# Shaping a minibinder against a bacterial phosphoesterase

Target, a phosphoesterase from Erysipelotrichaceae bacterium: MKQILVLSDTHGRNSVHQELRKLYPNAEAYLHCGDSESPASELDGFVSVKGNNDMYYDYPAQIILDLDGVRILLIHGHQYPMYHMVERLIQKAKEEECQLVLYGHSHVFKVTREEGITLVNPGSIHHNRDASLPTYALITLNKGEITVERKEYPWPEKKRKWF

Starting minibinder, 84 residues: QRRSLDDFTVIIDVVDNDNKRVVARFEITLADFLRLRRRSRRRGDFNPFAPLLALAASGDYRLIIRFSGENRPIARLDPRRLRQ

Predicted structure:
Amino acid sequence: MKQILVLSDTHGRNSVHQELRKLYPNAEAYLHCGDSESPASELDGFVSVKGNNDMYYDYPAQIILDLDGVRILLIHGHQYPMYHMVERLIQKAKEEECQLVLYGHSHVFKVTREEGITLVNPGSIHHNRDASLPTYALITLNKGEITVERKEYPWPEKKRKWF
Amino acid sequence: QRRSLDDFTVIIDVVDNDNKRVVARFEITLADFLRLRRRSRRRGDFNPFAPLLALAASGDYRLIIRFSGENRPIARLDPRRLRQ
Repeated sequence: MKQILVLSDTHGRNSVHQELRKLYPNAEAYLHCGDSESPASELDGFVSVKGNNDMYYDYPAQIILDLDGVRILLIHGHQYPMYHMVERLIQKAKEEECQLVLYGHSHVFKVTREEGITLVNPGSIHHNRDASLPTYALITLNKGEITVERKEYPWPEKKRKWF
Repeated sequence: QRRSLDDFTVIIDVVDNDNKRVVARFEITLADFLRLRRRSRRRGDFNPFAPLLALAASGDYRLIIRFSGENRPIARLDPRRLRQ
């Protein structure tokens, strides 16, 4: 049984990386689906791809990983037409023989299961379009089964000092 | 015919030496790859692939680097002996 921590669209909010590594210190992988707007050194070891707002940063356009017998496509998704992004990601996953797709871009937490392929958008650490709290995903791989948990990330409150 | 560094895609495969499986694959433009190399050299031991190699690092691996669409590698590297 292996766990993968997945987040996306952090847009310069980098404290989350360290906080989630502390919360899940035994995760097998820490993955970022792009639009960090930060250099890799600020991601506390999260492996990331290039999003549409990462023009000045040098990330791979996509990454394919084989983890616990599951072949994973990590890609931001902005490379495809907006109207058909999920459909195009399914086609890409078939071409690359991937069973799990991790993507971002839309800022909407979504799990799609089609044709033996699981697609996960963990939503945004910065701002979700549906006005929900920021989100990330905890994914469990177990003997080829893929379980996805939606997690909320409430930003830490800054406490006022009182006299 | 236009040619820019962004027109070339570099594929980097992480291959398990024992079973020859590709356990990870990066796709990056040549422009971004060269910029990462320059930035790494100026800052010392920064290896932009180090977090991904750590995912695979308990095994005996090699890196195979090639252009997209070409089978012939342009480099074969031992990730444990990456130059700085």

The site on the target includes a strand running from A61 to L67, neighbouring strand residues A29 and L31, and loops carrying A40, S41, V47, K50 and Y57 through P60. Every structure and binding effect here is a computer prediction rather than a measurement.

Each variant is built from, and compared with, the best design so far, called the reference. Mutations always refer to the binder. The first reference is the starting design, which has no reliably predicted placement on the target.

## Helix 1 and strand 2

The L36A variant's predicted engagement with the target remains steady. Trimming this helix 1 leucine leaves the placement unresolved, so there are no contacts to compare. The reference stays.

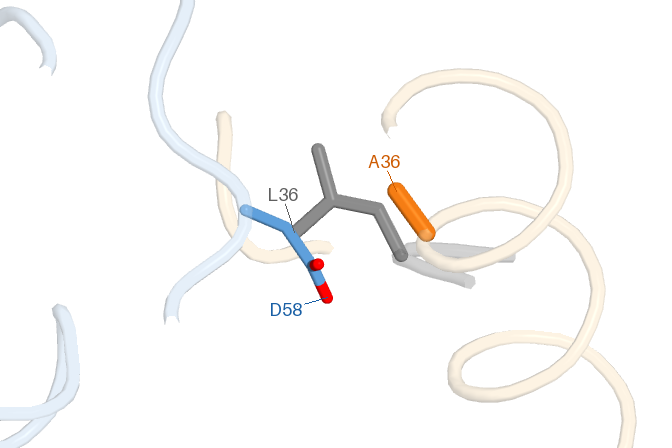
L36A beside target D58, with the old side chain gray, the new one orange and target residues blue, as in all close-ups. Throughout, dashed lines are the polar contacts of just the one model drawn; the text goes by what most predictions agree on, which may be fewer bonds.

Next is V23F/R25L/F26L/L36K, and the prediction is reduced binding. Three mutations reshape strand 2 and the fourth adds a charge to helix 1. Neither design docks convincingly, so contacts cannot explain the drop. All four are discarded.

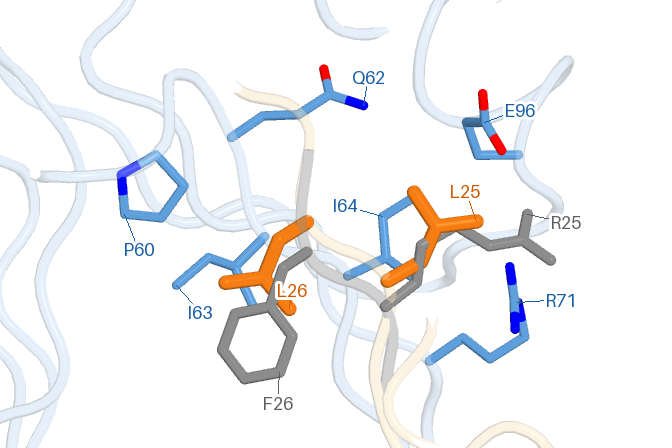
R25L and F26L with target P60, Q62, I63 and I64.

With A24W, the binder is expected to bind much as before. A far larger side chain on strand 2 still yields no dependable binding mode, and alanine stays.

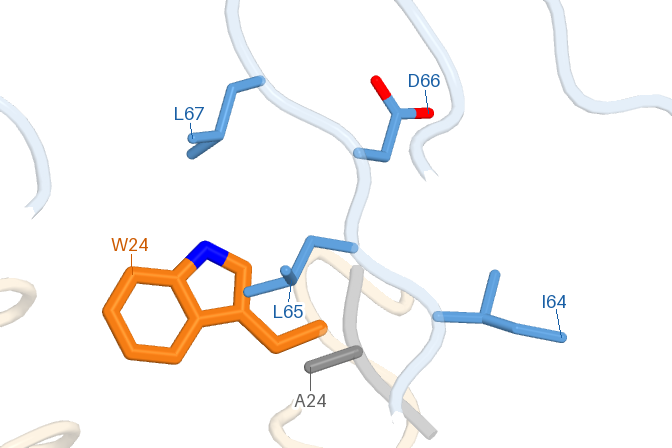
A24W with target I64 through L67.

## Around the target's Y59 and P60

With D32Q/F46L/L52F, modelled engagement holds steady. Contacts do appear: Q32 hydrogen-bonds to the backbone of target Y59, and F52 rests against target P60, while L46 finds no lasting partner. Plausible contacts alone do not make a better design, and the reference is unchanged.

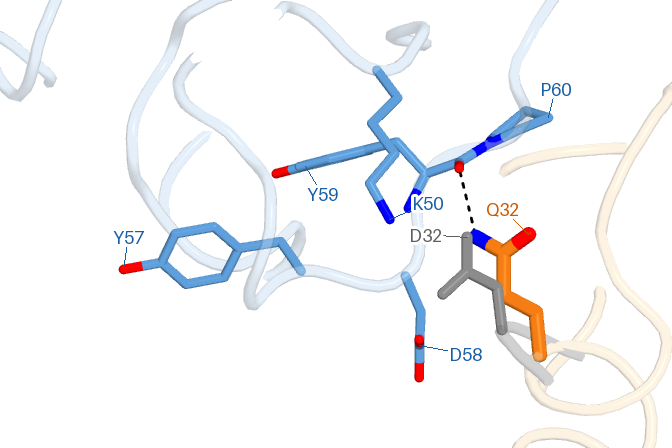
D32Q with target K50 and Y57 through P60.

For I28V, the predicted call is essentially no change in binding. Valine is one carbon smaller but keeps isoleucine's branch next to the backbone. The placement remains uncertain, and the mutation is set aside.

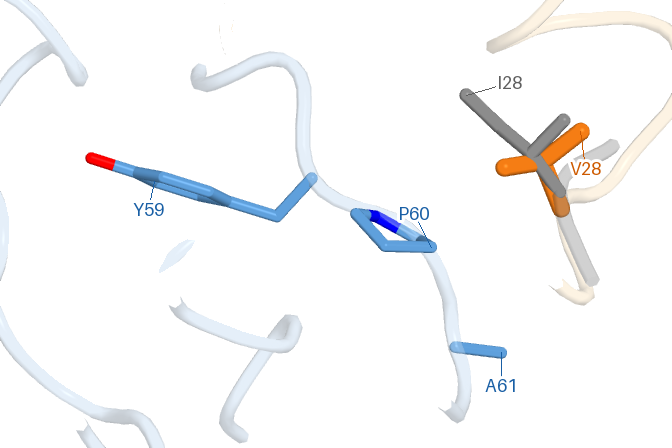
I28V with target Y59, P60 and A61.

With R21H/R25P/R35N/L52H, the binder is predicted to bind less avidly. There is no trustworthy complex to interpret. Proline lacks a backbone NH and could disturb strand 2, but that is only an inference among four simultaneous changes. None is kept.

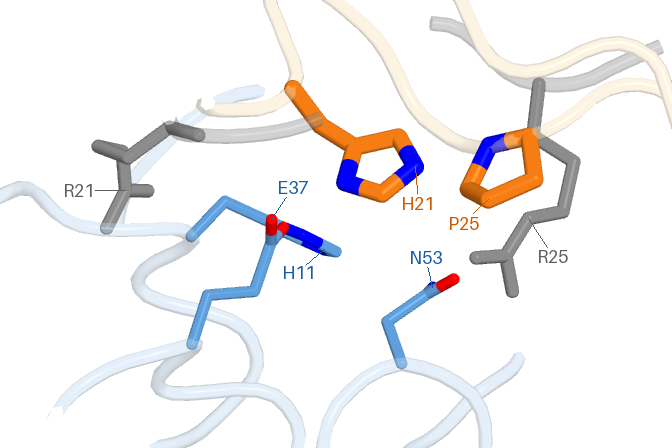
R25P and R21H with target H11, E37 and N53, the old binder laid onto the new pose.

The I28M variant's predicted engagement intensifies greatly. The binder now settles into a defined position, with M28 on strand 2 lying against target P60. Methionine is unbranched and flexible, so it probably reaches the proline ring in a way that isoleucine and valine cannot. This single mutation gives the new reference.

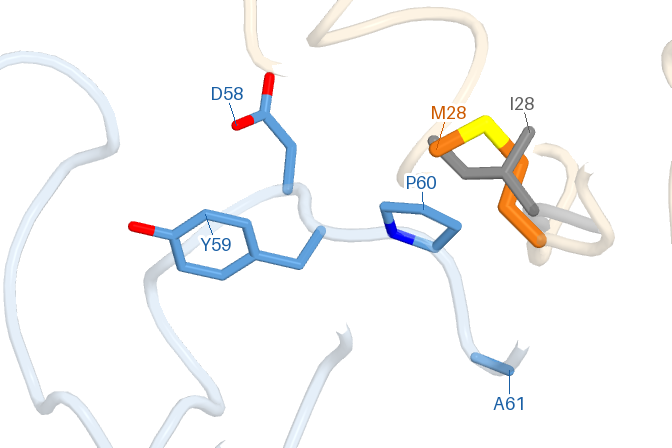
I28M with target D58 through A61.

R21V/L36Q/F49L is predicted to reduce binding sharply. Binder R21 forms a salt bridge with target D66, which valine cannot replace. Q36 sits more closely against target D58 than leucine does, and L49 still meets target P60, with a smaller side chain. Elsewhere, binder P48 gains target D58 and binder L55 loses target E28. The broken salt bridge is a reasonable suspect, though it is not tested alone. The reference stays.

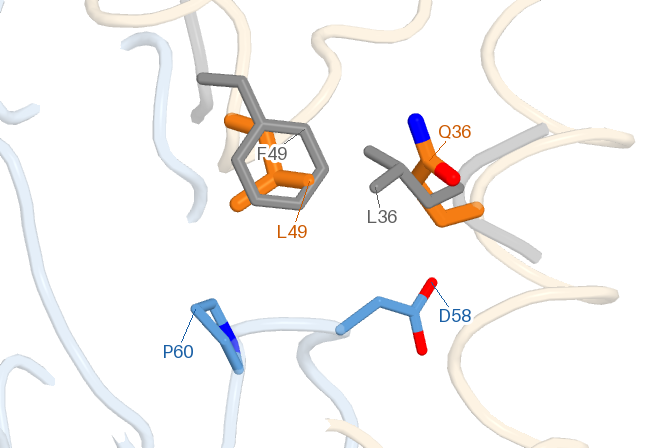
F49L and L36Q with target D58 and P60.

## The target's strand edge and its flanks

With R25Q/F26L/P48F/L55I, the binder is expected to bind far more avidly. Q25 keeps the backbone hydrogen bond to target I64 while removing a positive charge near target R71. L26 preserves the packing against target P60 and I63. In the binder's loop, P48 contacts only target A40, whereas F48 also covers Y59 and P60. I55 retains target A29 but gives up E28 and L67, and binder E27 loses a hydrogen bond to target Q62.

Less repulsion and broader aromatic packing could both help, but neither can be credited separately. All four mutations enter the reference.

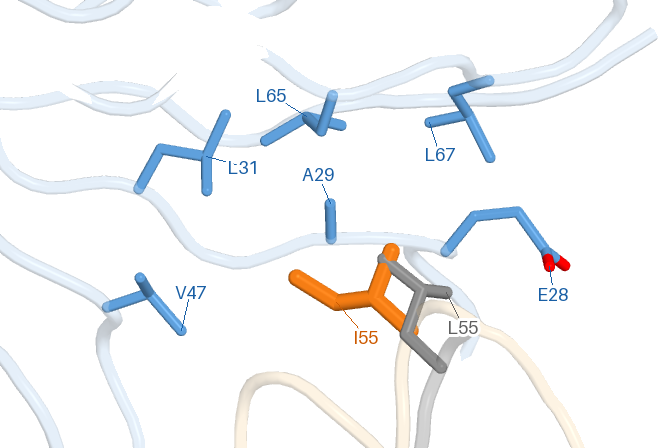
L55I with target E28, A29, L31, V47, L65 and L67.

With Q25I/L26V/D32N/R39N, computed engagement fades. The strand contacts at positions 25 and 26 survive, but helix 1 loses two salt bridges, from D32 to target K50 and from R39 to target D58. N32 escapes the repulsion from D58 and hydrogen-bonds to the target's Y59 backbone, while N39 hydrogen-bonds to D58. Binder F48 also loses target A40 and Y59. The neutral bonds apparently fail to repay these losses, and the variant is dropped.

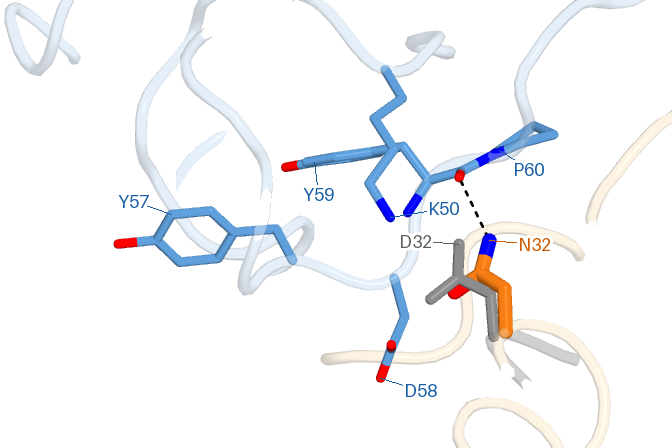
D32N with target K50 and Y57 through P60.

For V23T/A24Y/L26F/E27P, the prediction is a steep loss of binding. In the reference, strand 2 pairs with the target's strand through backbone hydrogen bonds, including V23 to target D66 and E27 to target A61 and Q62. The variant no longer docks reliably. Proline at 27 cannot donate a backbone hydrogen bond, making it a likely culprit, although the larger rings at 24 and 26 may contribute. The reference stays.

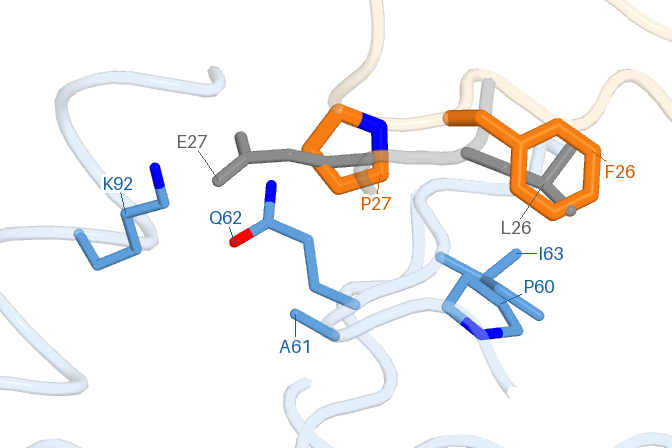
E27P and L26F with target P60 through I63 and K92.

With V23G, the binder is predicted to bind much less avidly. The backbone bond to target D66 persists, but binder F46 loses target A40 and S41, and binder R21 and R35 approach the like-charged target R71 and K50, respectively. Valine favors strands and glycine is very flexible, so a loosened strand may shift the whole binder. V23 is retained.

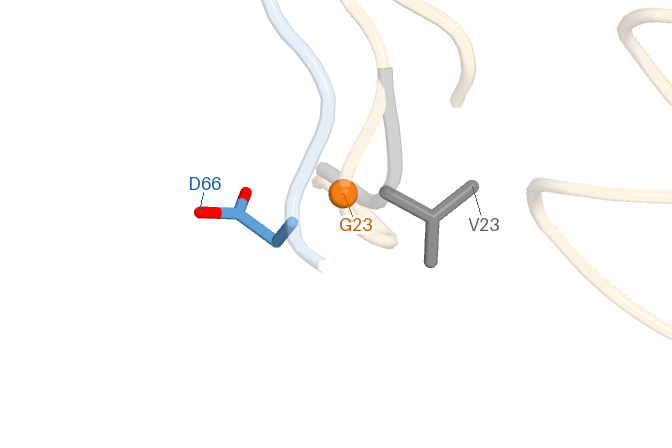
V23G with target D66.

## The binder's loop and helix 1

The F46T variant's modelled engagement weakens. F46 lies against target A40 and S41, while the small, polar threonine holds no stable contact. Binder F48 also loses target A40, and binder L26 loses target I63. The ring seems to help seat more than its own loop, and it stays.

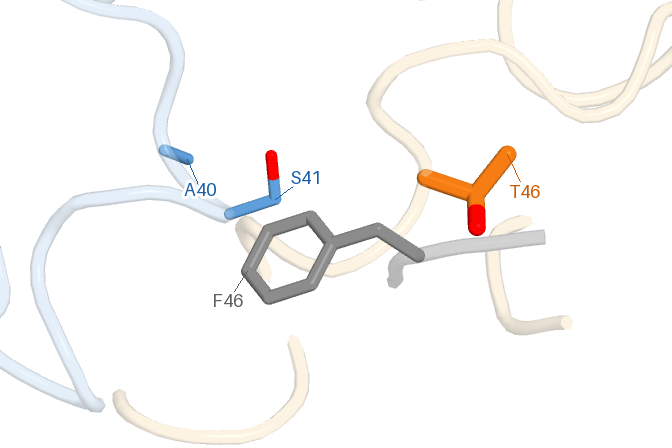
F46T with target A40 and S41.

R35G/S40A/R41Q is predicted to enhance binding. Binder R35 gives up a salt bridge with target D58, which glycine only grazes. Binder positions 40 and 41 have no sustained contact before or after, and binder D32 gains packing against target Y59. These contacts do not clearly explain the gain, but they show that losing a salt bridge need not sink a design. All three mutations join the reference.

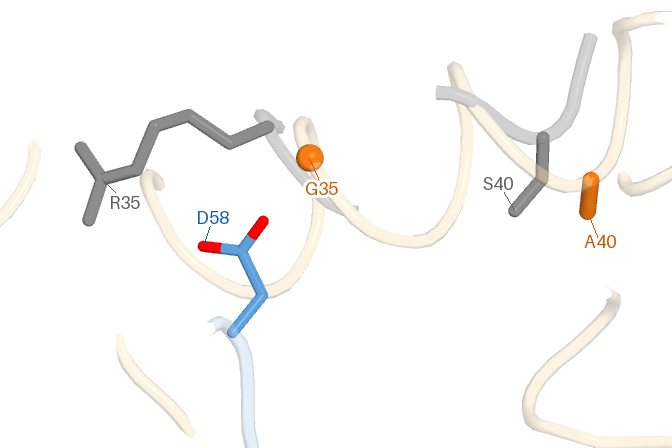
R35G and S40A with target D58.

With L5I/L36A/F46T, the binder is expected to bind far less avidly. Position 5 has no lasting contact with the target. A36 trades leucine's packing against target D58 for a backbone hydrogen bond, and T46 keeps target S41 but not A40. Binder L26 again loses target I63, and binder D32 loses target Y59. F46T is already unfavorable alone. L36A may add to the damage, since its earlier neutral result came from a binder with no settled position. The variant is discarded.

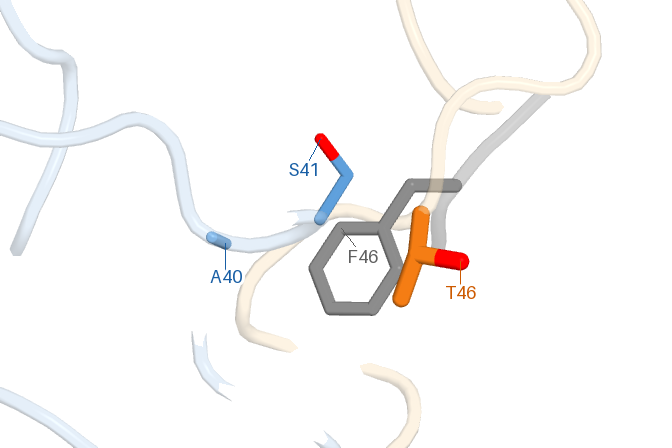
F46T with target A40 and S41.

With V23Y/E27D/A31L/L36E, predicted engagement fades markedly. Y23 and D27 preserve the strand pairing, while binder L31 loses alanine's faint contact with target D58. E36 replaces packing against D58 with a negative charge beside it, a plausible source of repulsion. Binder F46 also loses target A40 and S41, and binder D32 loses target Y59. The reference stays.

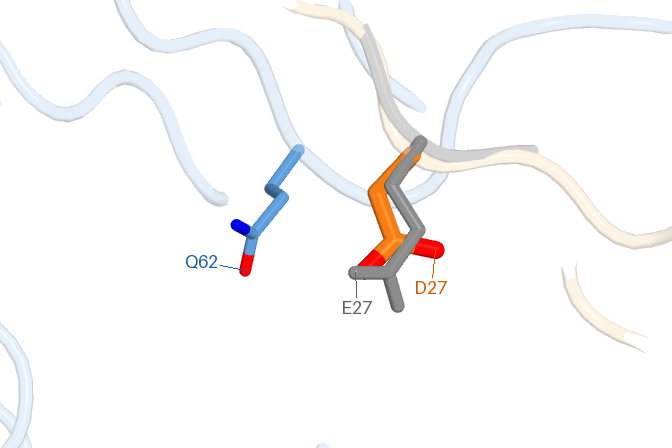
E27D with target Q62.

## What this target wants

The best design overall carries I28M, R25Q/F26L/P48F/L55I and R35G/S40A/R41Q. It is predicted to bind far better than the start, with a confidently modelled interface.

Final sequence: QRRSLDDFTVIIDVVDNDNKRVVAQLEMTLADFLGLRRRAQRRGDFNFFAPLLAIAASGDYRLIIRFSGENRPIARLDPRRLRQ

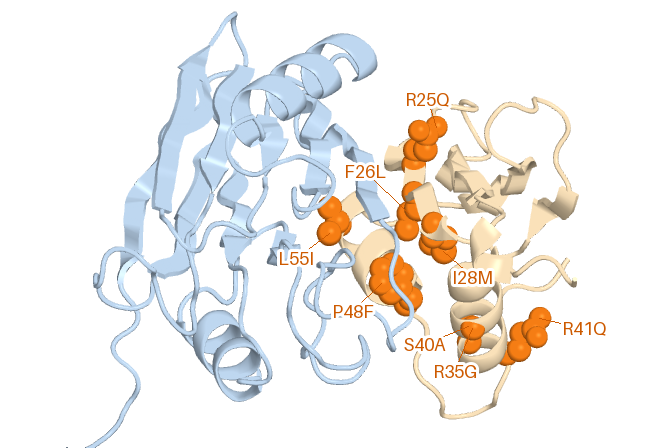
The final complex, with the target pale blue, the binder pale orange and side chains that differ from the start as orange spheres.

The predictions favor a binder strand that pairs with the target's, using the backbone at positions 23, 25 and 27 to meet target D66, I64, and A61 and Q62. Valine suits position 23, and neutral glutamine fits at 25 near target R71.

They also favor hydrophobic cover around target P60. M28 has the clearest individual support, accompanied by L26 and the aromatic F48. Binder F46 covers target A40 and S41, while helix 2 places P51 and L52 against target V47 and I55 against target A29.

Around this core, the favored design pairs binder R21 with target D66, D32 with target K50, and R39 with target D58, and rests L36 against D58. The evidence for these positions comes mainly from combined mutations.

The predictions argue against glycine at 23 and threonine at 46, and favor methionine over isoleucine or valine at 28. Less directly, they discourage proline in the pairing strand and an added negative charge beside target D58.